Design review of a minibinder against a GCN5-related N-acetyltransferase

The target is a GCN5-related N-acetyltransferase from Bacillota.

Target sequence: MNIKLRKLKQKDAPLMLEWMQDKEITSCFRFDAQSMTIEKVYSFIEKAQDISTDMHLAIINEEDEYLGTISLKEIDSINHTAEYAISMRKCAIGSGVARSATEKLLDKAFNEVKINKVYLNVLSDNIRAIKFYEKLGFSFEGEFKDHLFINGKYKSIKWYGIFKVDFMKSI

Starting binder: MSRRRRRRYERFVRKLMRRFGLTRREARRLMREHGLDPFFPNFFFFQIAFYGIVEEYLERRRR

All structures and effects described here are computed, and none is measured by experiment.

The R5S+K15R+F20Q+I48Y mutant is predicted to bind far worse than the starting design, which remains the parent. In the parent's first helix, R5 hydrogen-bonds to the backbone of target H147, K15 pairs with target D54 and E74, and F20 rests on target K47. In helix 3, I48 lies against target M20 and F44, where tyrosine may be too bulky. The mutant has no reliable pose, so the cause is uncertain.

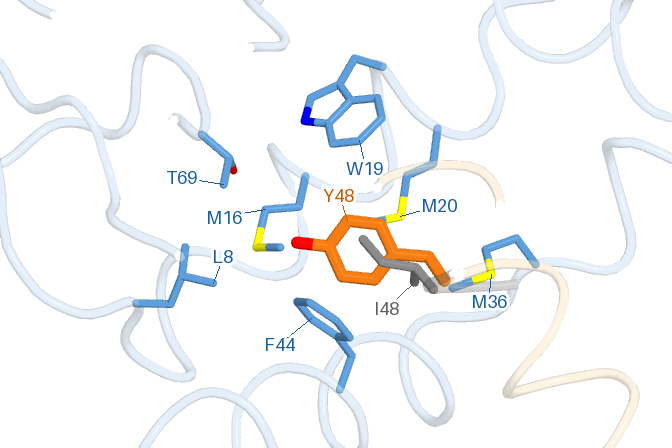
Binder I48Y near target M20 and F44, with the old side chain gray, the new one orange and target residues blue. Only one of the repeated predictions is pictured each time, with dashes for its possible hydrogen bonds; a bond that most other predictions lack is treated as absent in the text.

If you make F43S+F45A+E55D, predicted binding goes down. The helix 3 mutations remove the F45 ring from target W19 and S87, shrink a residue that grazes target K73, and shorten an acid that reaches target S43 and K47. Lost packing or reach could matter in this parent, but the mutant cannot be placed with confidence.

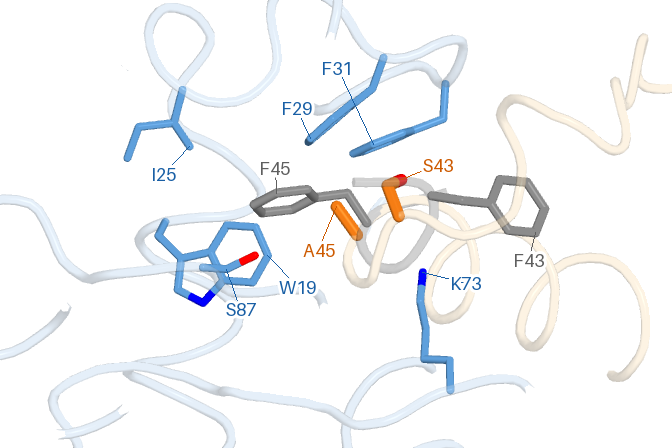
Binder F45A and F43S with target W19, K73 and S87.

For Q47E+I48V+A49I, the model gives improved binding, and this mutant becomes the parent. In helix 3, A49 touches only target F31, whereas isoleucine also reaches M20, F29 and M36, plausibly filling spare hydrophobic space. Binder V48 keeps its contacts with target M20 and F44. Binder E47 turns a marginal contact into a salt bridge with target K73, though it sits near the like charge of target D54. None of these mutations is tested alone.

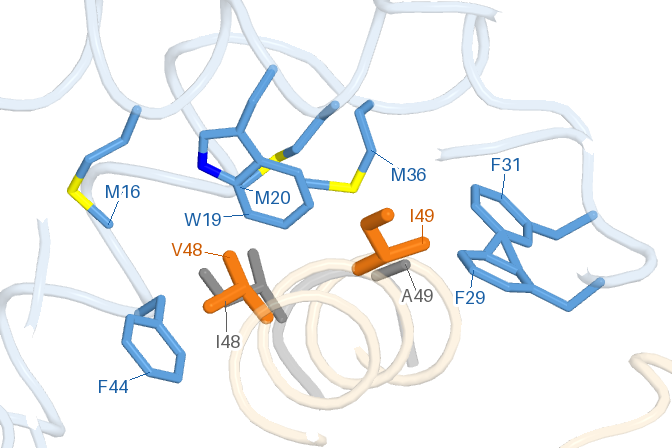
Binder I48V and A49I among target M20, F29, F31, M36 and F44.

K15Y is flagged for a large predicted loss of affinity. The parent's lysine forms salt bridges with target D54 and E74, which a neutral aromatic ring cannot replace. No dependable pose emerges, but this single mutation suggests that the acidic patch needs a positive partner.

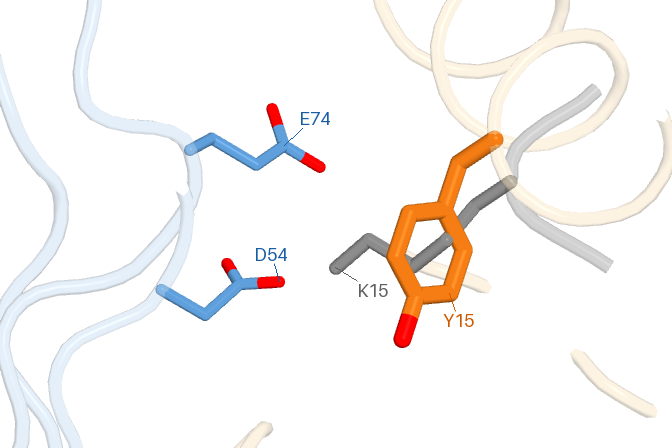
Binder K15Y beside target D54 and E74.

What R7A+F46L+E55D+E56D does to predicted binding is improve it, and all four mutations are carried forward. Binder L46 touches target F31 as well as the F29 that phenylalanine contacts, so leucine may fit this aromatic surface better. Further along helix 3, D56 makes a salt bridge with target K40, which the parent's E56 only brushes, and D55 keeps the hydrogen bond to target S43 but loses the bridge to K47. Position 7 has no lasting target contact either way.

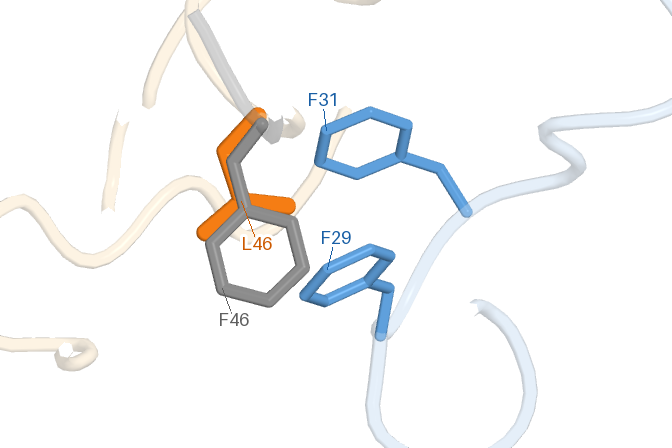
Binder F46L against target F29 and F31.

The R11P+P41V mutant is expected to perform far worse than the parent. Binder R11 makes little contact with target E74, but a proline here is likely to disrupt helix 1. In the loop, P41 sits against target N121, V122 and L123, and valine gives up its backbone constraint. Either change could explain the result, and no trustworthy pose is available to separate them.

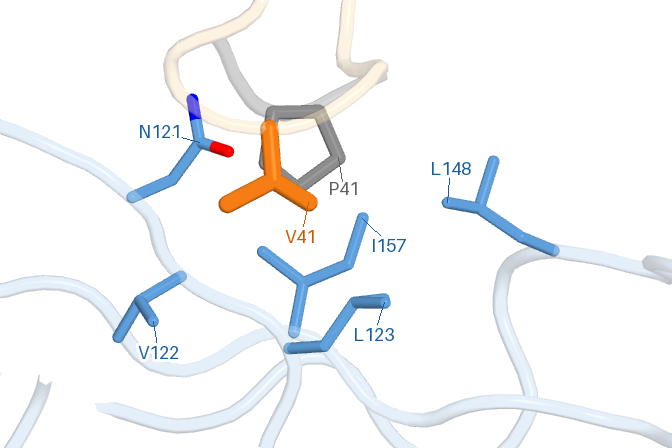
Binder P41V near target N121, V122 and L123.

With R8K+N42F+L46I+G52A, predicted binding falls steeply. In the parent, R8 pairs with target E83, loop residue N42 hydrogen-bonds to the backbone of target I86, L46 meets target F29 and F31, and G52 skims target K40. Phenylalanine cannot make the asparagine's hydrogen bond, and lysine has less reach than arginine. These remain guesses because the mutant's placement is uncertain.

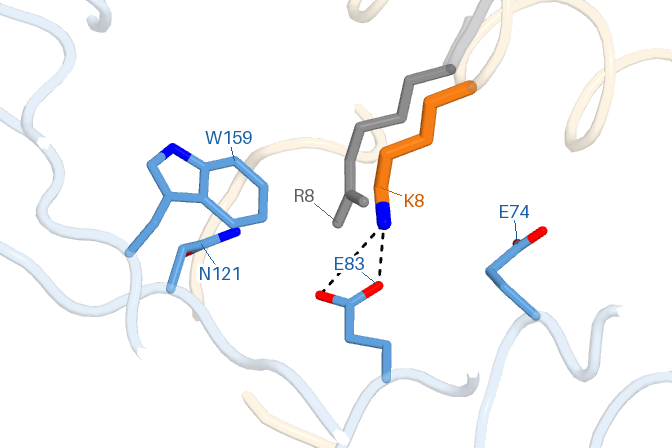
Binder R8K with target E74, E83, N121 and W159.

The model's result for L36I+N42D is impaired binding. Binder I36 still meets target F31, but D42 loses the hydrogen bond to the backbone of target I86, and binder F44 loses contact with target M16. Aspartate lacks the amide donor of asparagine, which may be the cost, although the two loop mutations are not separated.

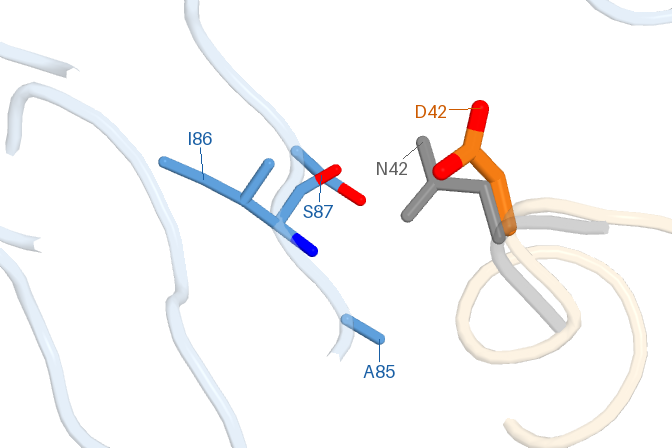
Binder N42D beside target A85, I86 and S87.

F43S+F45A is flagged for a predicted affinity gain and is kept. Binder A45 stays against target W19 and trades S87 for F29, while S43 lightly touches target K73 and A85. Binder F44 now reaches target W19 and F40 reaches target R30, though the loop lets go of target N121 and V122. Smaller side chains may let helix 3 settle differently. The same pair, together with E55D, is predicted to weaken the starting design, so its effect appears to depend on the surrounding mutations.

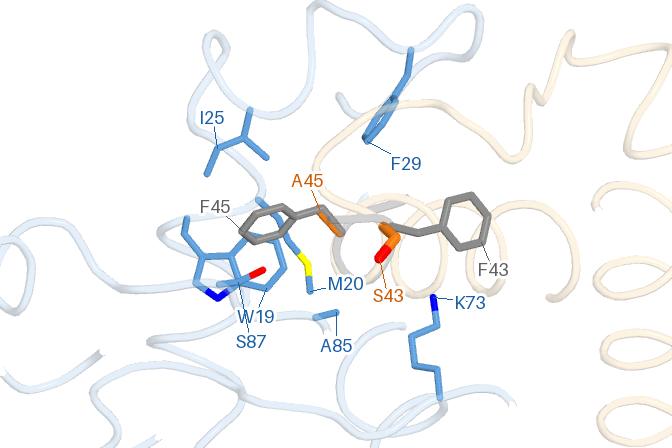
Binder F45A and F43S with target W19, F29, K73, A85 and S87.

What D37W does to modelled binding is reduce it sharply. In the loop, D37 forms a salt bridge with target R30 and touches L148, whereas tryptophan finds no stable contact. Binder F40 also leaves target F29 and R30, and R5 loses its hydrogen bond to target H147. New contacts along helix 1 do not compensate, suggesting that the aspartate helps anchor the loop.

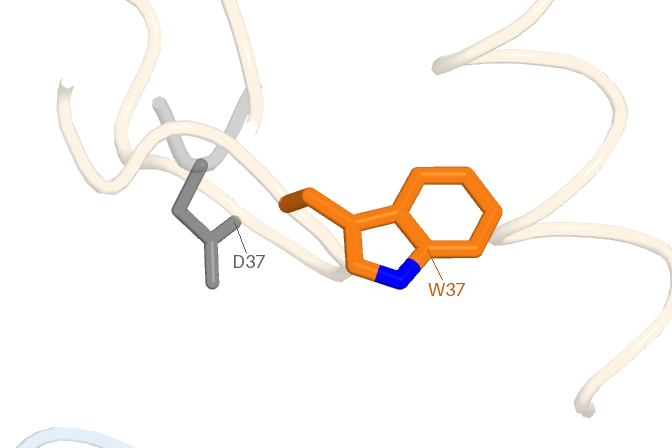
Binder D37W, with the old binder laid onto the new pose and no target residue close enough to draw.

Against the target, R8D+E47D is predicted to do far worse than the parent. Binder D47 keeps the glutamate's contacts, including the salt bridge with target K73. Reversing the charge at position 8 removes the bridge to target E83 and leaves no steady contact, making it the likelier cause. Binder I49 and F50 also lose touch with target A33 and F31, respectively.

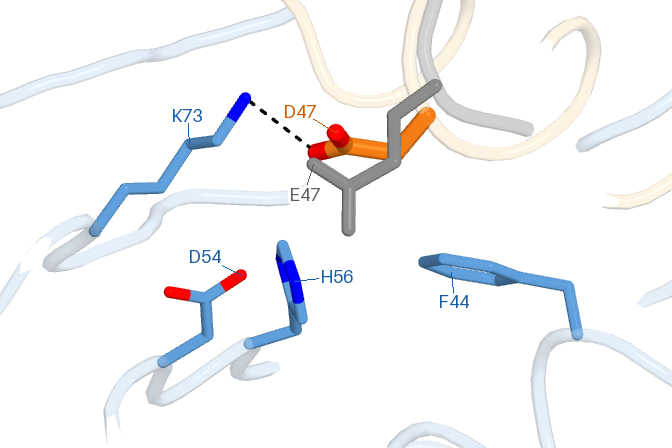
Binder E47D among target F44, D54, H56 and K73.

If you make F20I+F40Y+L46Y+I53L, expected binding drops a long way. The parent's F20 covers target K47, F40 lies on target F29 and R30, and L46 and I53 both meet target F31. Tyrosine at 46 may crowd a surface that suits leucine, but without a credible pose no single mutation can be blamed.

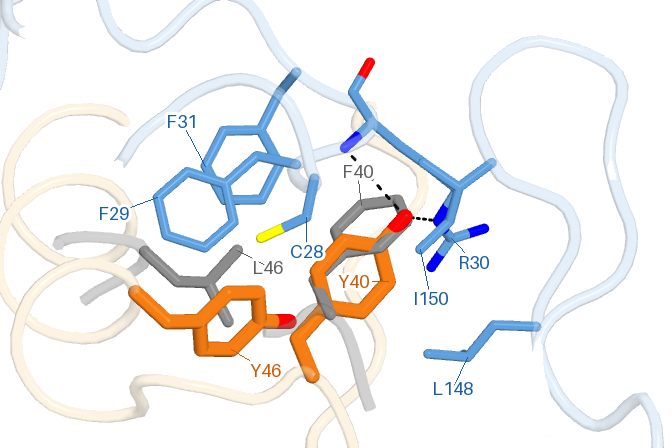
Binder F40Y and L46Y near target F29, R30 and F31.

For F20M, the model returns weaker binding. Methionine still touches target K47, and binder E47 loses contact with target F44, while binder F39 and S43 gain hydrogen bonds to target N121 and K73. The contacts do not clearly explain the loss. A rigid ring may simply cover the lysine's aliphatic stem better than a flexible chain.

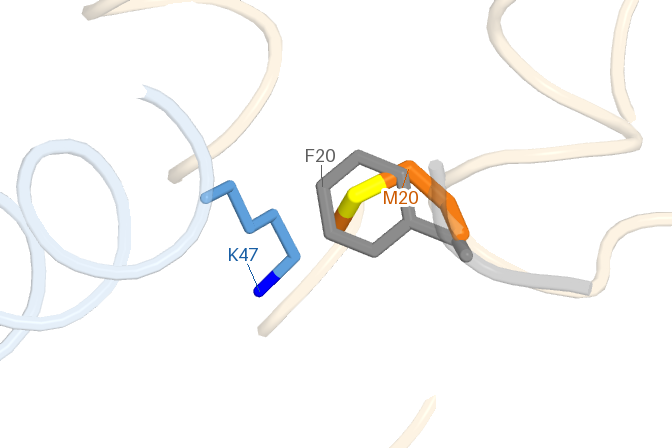
Binder F20M against target K47.

Y51F is flagged for higher predicted affinity and is carried forward. The helix 3 ring lies against target F44 and K47 with or without its hydroxyl, which makes no hydrogen bond to the target in the parent. Removing it may spare the cost of burying a polar group. Elsewhere, binder R19 gains a salt bridge with target D54, and binder S43 and E47 gain hydrogen bonds to target K73 and H56, respectively.

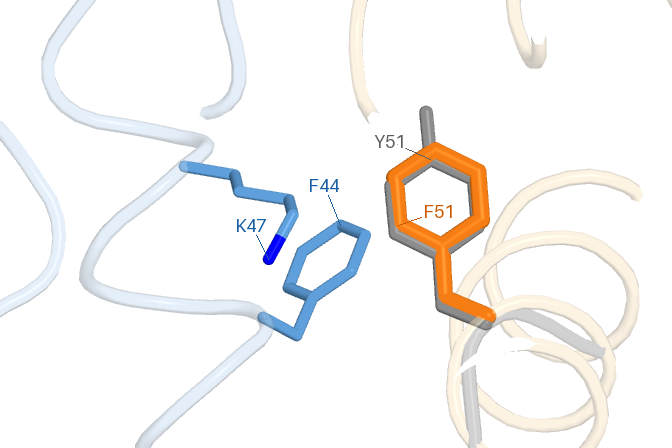
Binder Y51F against target F44 and K47.

The predicted effect of K15D+F40Y is a large reduction in binding. Binder Y40 keeps the ring's contacts, adds target L148 and I150, and hydrogen-bonds to target R30. Binder D15, however, gives up the bridges to target D54 and E74 and puts a negative charge beside E74. Binder R11 also loses its links to target E83 and Y119. Together with K15Y, this points to the lost positive charge, although F40Y is not tested alone.

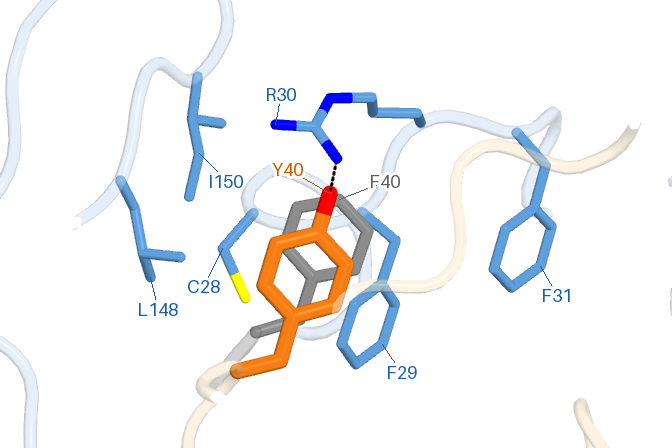
Binder F40Y with target F29, R30, L148 and I150.

The R5H+R8Y+R19E mutant is modelled as binding far worse than the parent. Binder H5 still hydrogen-bonds to target H147, and Y8 replaces the salt bridge to target E83 with a hydrogen bond and contact with W159. Binder E19 loses the arginine's bridges to target D50 and D54 and its hydrogen bond to T53, meeting target K47 and I51 instead. Stripping positive charge from helix 1 probably outweighs the new contacts on this acidic surface.

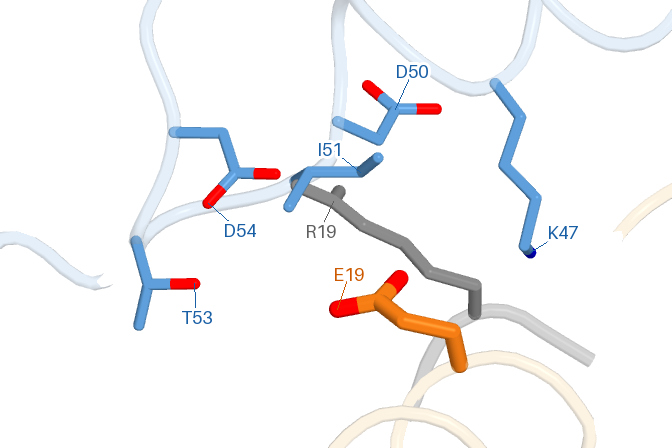
Binder R19E near target K47, D50, I51, T53 and D54.

With R4E+F44E+L46R+I49F, predicted binding goes far down. Binder F44 sits among target M16, W19, F44, H56 and T69. Glutamate keeps T69 and hydrogen-bonds to H56 and S71, but abandons the hydrophobic partners. Binder R46 brings a positive charge near target K73, while F49 adds contacts with target M20 and T26, and E4 stays on target F144. Placing charges in the hydrophobic center is the likeliest cause.

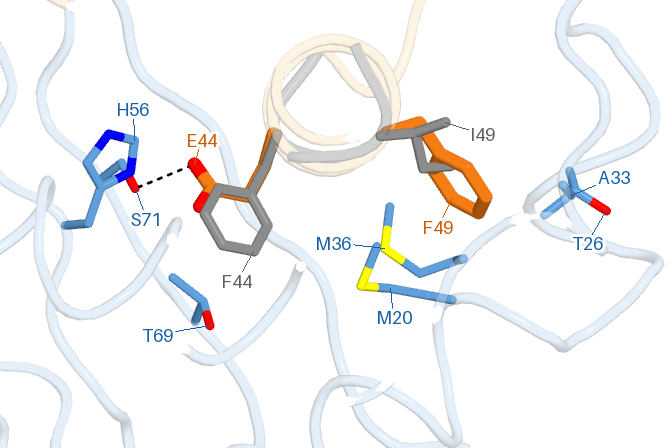
Binder F44E and I49F with target M20, T26, H56, T69 and S71.

The best design is the parent established by Y51F, carrying R7A+F43S+F45A+F46L+Q47E+I48V+A49I+Y51F+E55D+E56D. It is predicted to bind far better than the starting design, with a confidently modelled interface.

Final binder: MSRRRRARYERFVRKLMRRFGLTRREARRLMREHGLDPFFPNSFALEVIFFGIVDDYLERRRR

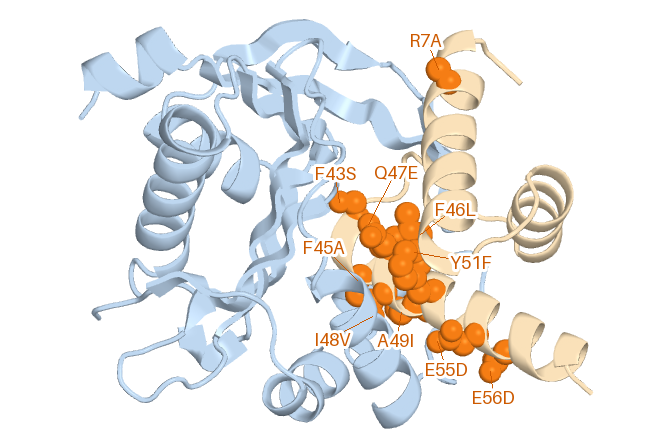
The final complex, with the target pale blue, the binder pale orange and the side chains that differ from the start as orange spheres.

The predictions favor a hydrophobic helix 3 whose side chains are sized to fit. Binder F44 supplies a ring near target M16, W19 and F44, while L46, V48 and I49 cover the surface formed by target M20, F29, F31, M36 and F44. Phenylalanine is preferred to tyrosine at binder position 51, and small residues suit 43 and 45 once the neighboring mutations are in place. Around this core, binder E47, D55 and D56 meet target K73, S43 and K40, respectively, though these mutations are only tested in groups.

On helix 1, the predictions favor positive side chains at 8, 11, 15 and 19, facing target D50, D54, E74 and E83, and phenylalanine at 20 over target K47. The evidence is most direct for K15 and F20. In the loop, they favor D37 opposite target R30, with weaker support for keeping P41 and N42, while the unchanged F39 contacts target F144, H147 and W159. They argue against removing or reversing helix 1's contacting positive charges, putting proline in that helix, replacing D37 with a bulky ring, or burying charges at 44 and 46.